Mutating a minibinder against the mRNA interferase MazF

The starting design was a helical minibinder of 77 residues, and it had no dependable predicted position on its target, the mRNA interferase MazF from Halobacteria. All structures and binding changes here came from a model's calculations, and none was measured.

Target sequence: MSSVSRGDVVWVTFPDPDDIPDEEFENPHPAVVVQNDTRNQRYDTTIVAPLTTSQDSPEEFADVAVPSTSEGVEEDSIAKLGMLSTVSVPGRIMDQSENSDVWKMGELSASKMNEIEARLEVLLGIA

Starting design: MKKVSEKEIKEIKKAMDKLKKEGKKVSIRKLSKITGLSALEVAYGIYKLEKSGEIEVPDNMKRVIKSLEKLLKRQNQ

Predicted structure:
């Protein structure tokens, strides 16, 4: 049984690209878990935001910088909060084997997750 | 972390070659399905094949293989 936690940085595999050109989207792709842990523990789906490299041009509000010097990512990244996806954990998030834990690259700091949460509240029309 | 055997690494290479012959994109998910290995075991095999000079890492996997290399270095400390 695989589980993820809010703030985990994971590799997400998207559907086979028979009908989607590959040159615009890396697969597997890094992403951060933004779904709350109550749901992460109860259901086998979660909600992620993709992490692109900082070489992409960030949009001012929907993009949150994720520096590799302070956060659990390999390269300076941008969390794309305008591109949230619901994904199956056992079906789409890479693990080490059928019965092992999810391949967790790292996690974002509490401070960064608070920043992301504040942006999501605005983007989703809440408070 | 479970390491892959030389036999399993050869199976990963065969699966990559099969996909290329069929005109299909190589992906870790497809290789995992063909070989029965986990996504991390497949990534490890790709890493070893690249280090031995047998393959070039496909562009869509370069970041995940670099991430694996860092993971392996942490585990050796």
């Amino acid at each position: 049984m695989s589980s993820v936690s809010r703030g985990d940085v994971v590799w997400v595999t998207f559907p086979d690209p028979d009908d989607i050109p590959d040159e615009e989207f890396e697969n597997p792709h890094p992403a951060v878990v933004v779904q709350n842990d109550t749901r992460n523990q109860r259901y086998d789906t979660t909600i992620v935001a993709p992490l692109t490299t900082s070489q992409d041009s960030p949009e001012e509000f929907a993009d949150v910088a994720v520096p590799s010097t302070s956060e659990g990512v390999e390269e300076d990244s941008i969390a794309k909060l305008g591109m949230l996806s619901t994904v199956s954990v056992p079906g789409r998030i890479m693990d080490q084997s059928e019965n092992s834990d999810v391949w967790k690259m790292g996690e974002l700091s509490a401070s960064k997750m608070n920043e992301i949460e504040a942006r999501l509240e605005v983007l989703l029309g809440i408070a | 972390m479970k390491k892959v055997s030389e036999k399993e690494i050869k199976e990963i290479k065969k699966a990559m070659d099969k996909l290329k012959k069929e005109g299909k994109k190589v992906s870790i998910r497809k290789l995992s399905k063909i070989t029965g290995l986990s996504a991390l075991e497949v990534a490890y095999g790709i890493y070893k094949l690249e280090k031995s000079g047998e393959i070039e890492v496909p562009d869509n996997m370069k970041r995940v293989i670099k991430s694996l290399e860092k993971l392996l270095k942490r585990q050796n400390q």

Each round mutated the parent sequence, meaning the best binder design up to that point, and was judged against it.

Round 1 combined K25P, in a loop, with V64D, in helix 4. Neither old residue had reliable contacts. By the model's reckoning, the variant was a weaker binder than the parent sequence. It remained unplaced, leaving no contacts to explain why.

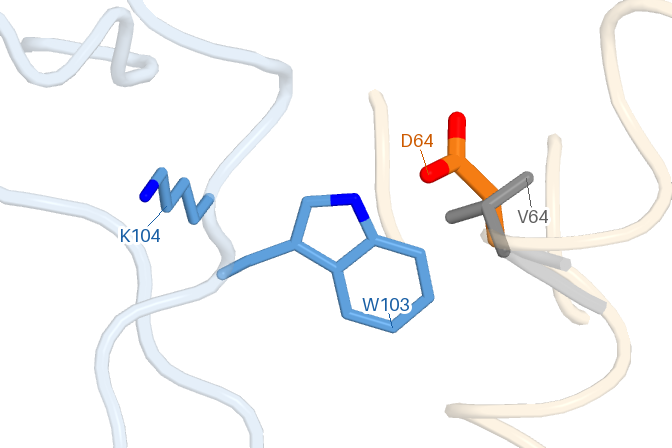
V64D near target W103 and K104, with the old binder laid onto the new pose; close-ups show old side chains gray, new ones orange and target residues blue. These views use one predicted model apiece and draw its polar contacts as dashes; some don't hold up in repeat predictions, and the text doesn't count them.

Round 2 tried N60W, at a loop asparagine with no established partner. The mutation impaired predicted binding, and the large indole ring brought no settled pose.

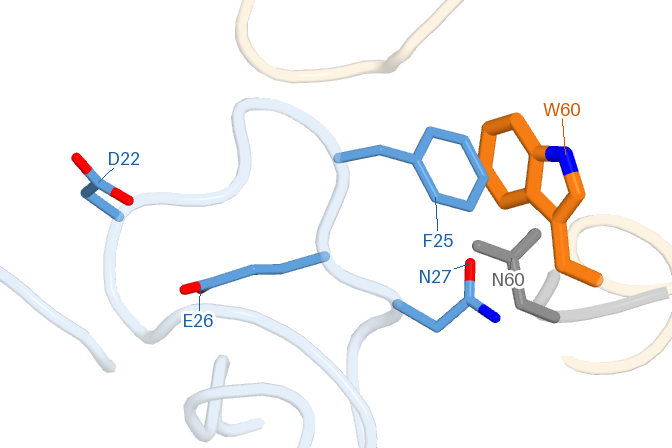
N60W with target D22, F25, E26 and N27.

Round 3 gave the same asparagine a smaller ring, N60H. The complex was likely looser than with the parent sequence, and the binder's position stayed uncertain.

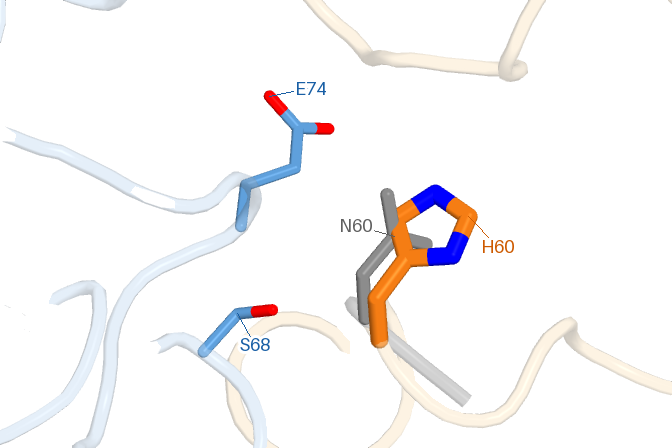
N60H near target S68 and E74, with the old binder laid onto the new pose.

Round 4 paired S38E and A39M, replacing two small residues without known contacts where a loop enters helix 3. The model rated the variant a weaker binder. With no trustworthy pose, the cause was unclear.

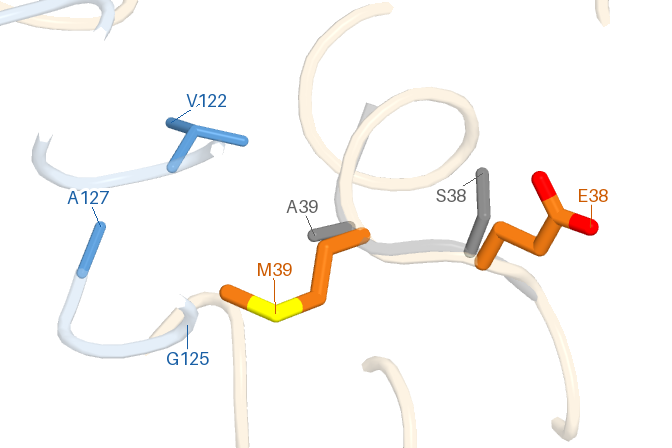
S38E and A39M near target V122, G125 and A127, with the old binder laid onto the new pose.

Round 5 made A43V in helix 3, again with no defined contacts to start from. Predicted binding hardly moved. The binder was still unplaced, and the starting design remained the parent sequence.

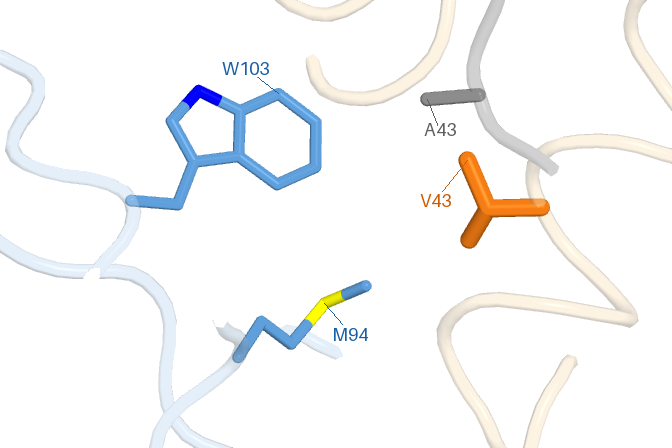
A43V with target M94 and W103.

Round 6 returned to the helix 4 valine, still without a known partner, with V64F. The modelled complex was far tighter, and the mutation was kept. The binder now had a credible pose, with F64 against the target's W11, P28, M94 and W103. A large nonpolar ring probably filled this hydrophobic patch in a way the short valine could not.

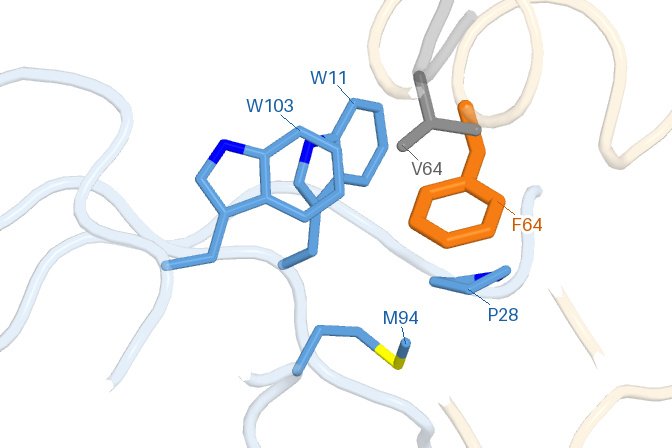
V64F with target W11, P28, M94 and W103.

Round 7 tested R63F next door, where the arginine formed salt bridges with target E26 and E75. By the model's reckoning, this was a far weaker binder. The pose became unreliable, plausibly because a neutral ring could not pair with those acidic side chains.

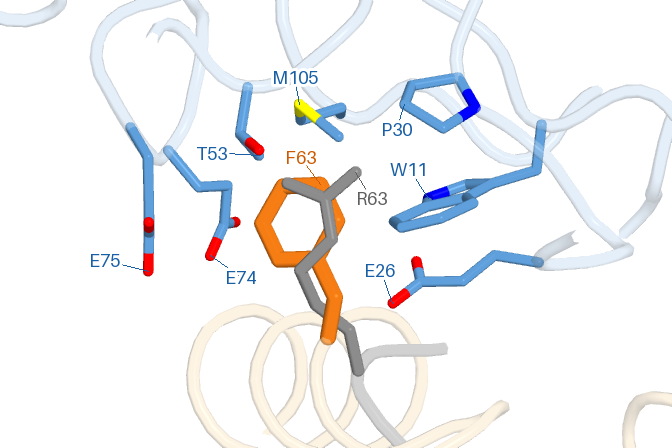
R63F with target W11, E26, P30, E74 and E75.

Round 8 combined L40F in helix 3 with S67E in helix 4. The leucine touched target S97, while the serine lay against target W11 and W103 and hydrogen-bonded to E74. The pair improved predicted binding, and both were carried forward. F40 spread along the target loop from D95 to E98. E67 kept the tryptophan contacts but put its negative charge near target E74. Binder I28 also gained target M94, and binder R63 gained target W11. The broader packing may have outweighed the repulsion, though neither mutation was tested alone.

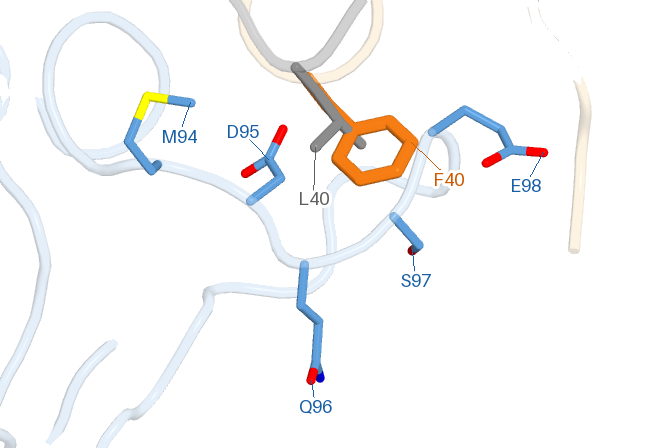
L40F with target M94, D95, Q96, S97 and E98.

Round 9 made two loop mutations, K25H and N60H. The lysine had a salt bridge to target D16, contact with D18 and hydrogen bonds to the backbone of P17 and I20. The asparagine hydrogen-bonded to the backbone of target F25 and N27. The complex was likely looser than with the parent sequence. H25 touched target P17 and kept a backbone bond to D18, but lost the salt bridge and the other bonds. H60 held on to target N27 but not F25. Either loss could have mattered.

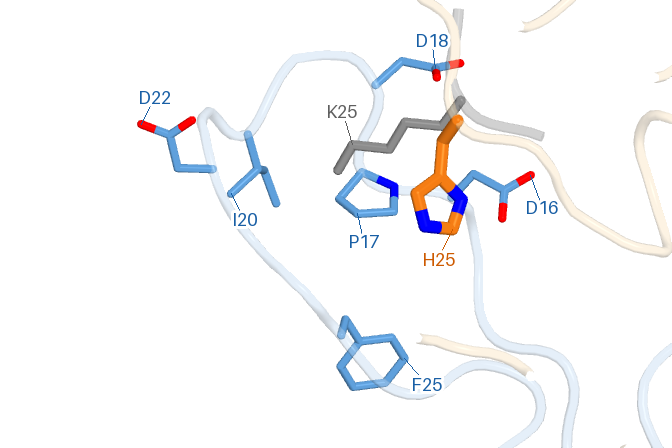
K25H with target D16, P17, D18, I20, D22 and F25.

Round 10 brought in F64Y and L68Y on helix 4. The phenylalanine sat among target W11, P28, M94 and W103, and the leucine rested on W103. The model judged the variant a much weaker binder and could no longer place it reliably. A hydroxyl in the hydrophobic patch, extra bulk at position 68, or both could have been responsible.

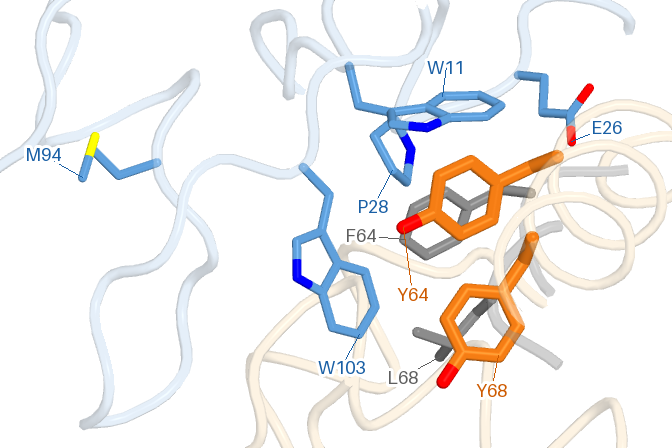
F64Y and L68Y with target W11, E26, P28, M94 and W103.

Round 11 tried L71F, farther along helix 4, where the leucine met target Q96 and W103. Predicted binding fell sharply. The ring touched the same residues, but elsewhere binder I28 lost target M94, F40 lost target E98, and R63 lost its salt bridge to target E75. The larger side chain may have nudged the binder out of its fit.

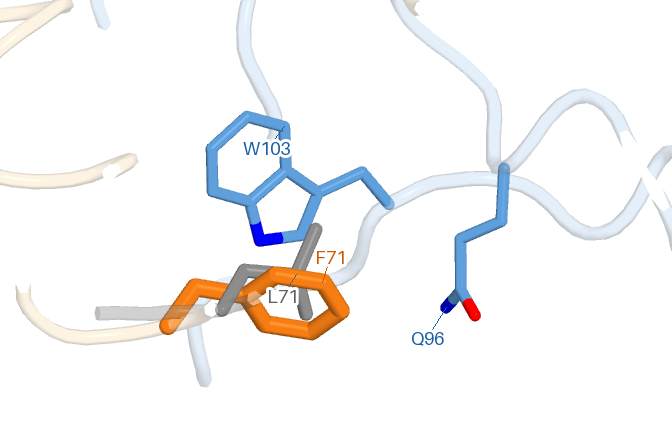
L71F with target Q96 and W103.

Round 12 paired K24E with R63Y. The loop lysine touched target D18, and the arginine lay on target W11 while pairing with E26 and E75. The modelled complex was far looser, with no dependable pose. Both mutations removed positive charge near acidic target residues. Their shares could not be separated, though the result echoed R63F.

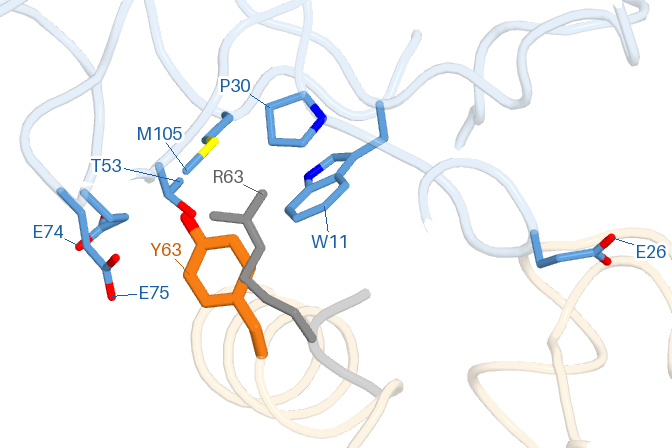
R63Y with target W11, E26, P30, E74 and E75.

Round 13 combined F40Y and Q75H. The phenylalanine covered target D95 to E98, and the glutamine, on helix 4, hydrogen-bonded to the backbone of target Q96. By the model's reckoning, the variant bound far more weakly, and its placement became uncertain. The added hydroxyl or the replacement of the flexible amide may have upset the fit against that loop.

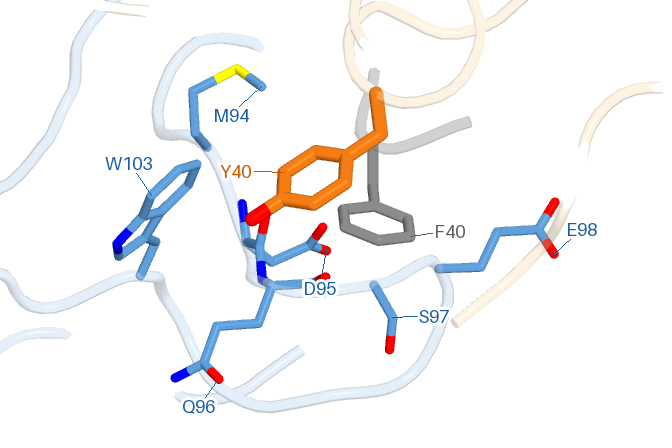
F40Y with target M94, D95, Q96, S97, E98 and W103.

Round 14 made A39N in helix 3, where the alanine touched target M94. The mutation improved predicted binding and joined the parent sequence. N39 kept that contact and added hydrogen bonds to the backbone of target I93 and D95. Binder R29 picked up target G91, while R63 gave up its salt bridge to target E75. A short amide probably suited the loop's exposed backbone, to which alanine's methyl group could not hydrogen-bond.

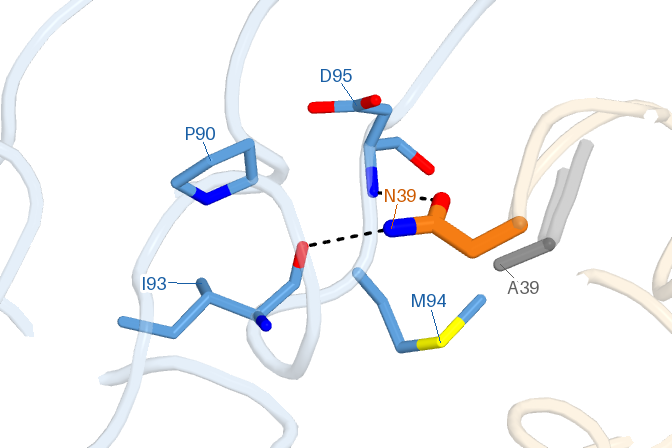
A39N with target P90, I93, M94 and D95.

Round 15 tested M61F, at a loop methionine that only grazed target N27 and P28. The complex was likely looser than with the parent sequence. F61 lay along target F25 to P28, binder M16 and V26 reached target F25, and binder K25 gained a backbone bond to target D22. However, binder K24 and K25 both lost target D18. The new packing seems not to have made up for the disturbed grip on that acidic loop.

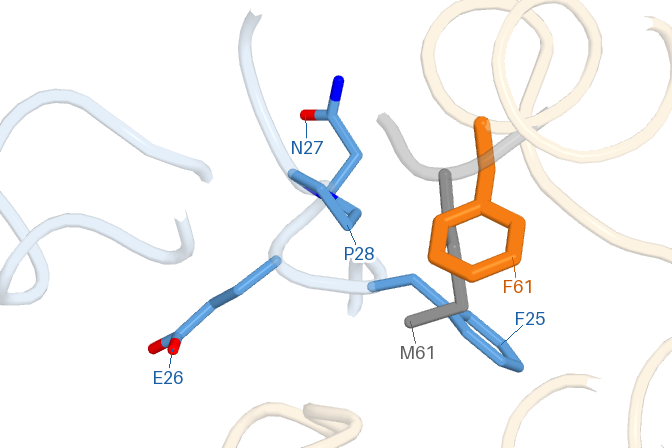
M61F with target F25, E26, N27 and P28.

Round 16 made L68I, swapping the leucine on target W103 for its isomer. The model rated this a far weaker binder. I68 still touched the tryptophan, but binder N39 traded its bonds to target I93 and D95 for one to G91, F40 lost target E98, and N60 gained target D22. Isoleucine branches closer to the backbone, which may have shifted how the helix was seated.

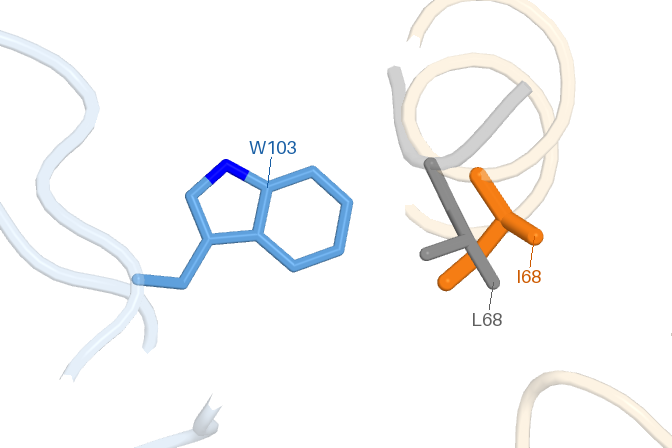
L68I with target W103.

Round 17 tried F40M, replacing the ring that spanned target D95 to E98. The mutation severely impaired predicted binding. M40 met target M94, D95 and W103 instead, leaving Q96 to E98. Binder N39 again switched from target I93 and D95 to G91, and binder I28 lost target M94. The flat ring had probably held this loop in register better than a flexible chain could.

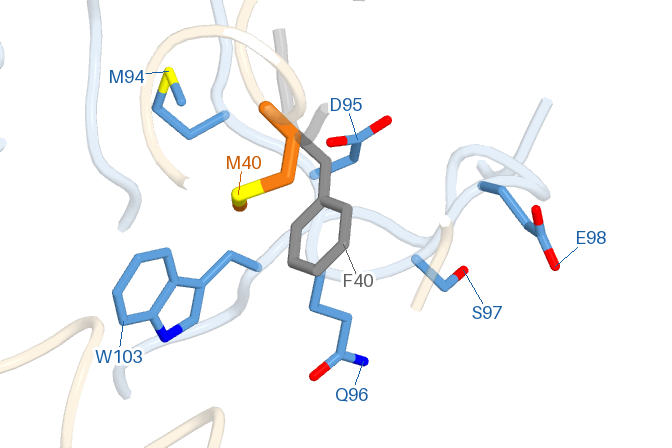
F40M with target M94, D95, Q96, S97, E98 and W103.

The best design overall came from round 14 and carried A39N, L40F, V64F and S67E. It had a confidently modelled interface and was predicted to bind far better than the starting design.

Final design: MKKVSEKEIKEIKKAMDKLKKEGKKVSIRKLSKITGLSNFEVAYGIYKLEKSGEIEVPDNMKRFIKELEKLLKRQNQ

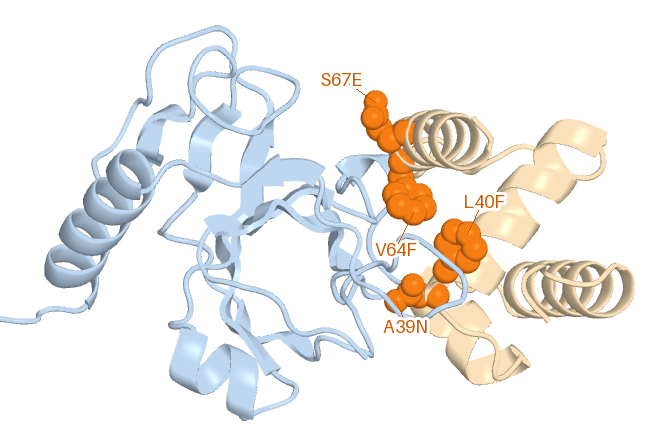
The whole final complex, with the target pale blue, the binder pale orange and the side chains that differ from the start as orange spheres.

For this target, the predictions favored a hydrophobic center on binder helix 4: phenylalanine at 64 against target W11, P28, M94 and W103, supported by leucines at 68 and 71 on W103. On helix 3, they favored asparagine at 39 for the backbone of target I93 and D95, and phenylalanine at 40 along target D95 to E98.

Around that center, the preferred design offered positive charges to the target's acidic residues, with binder R63 pairing with target E26, K25 with D16, K30 with D18 and K70 with E74. Binder amides N60 and Q75 bonded to target backbone. Of these, only R63 was changed alone in a well-placed complex. Binder E67 was accommodated near target E74, but was never shown to help by itself.

The predictions argued against aromatic rings at binder positions 61, 63 and 71, isoleucine at 68 and methionine at 40. Tyrosine at 40, 64 or 68 also fared poorly, though only in paired mutations. Even a swap that preserved its own contacts could cost predicted binding while contacts slipped elsewhere.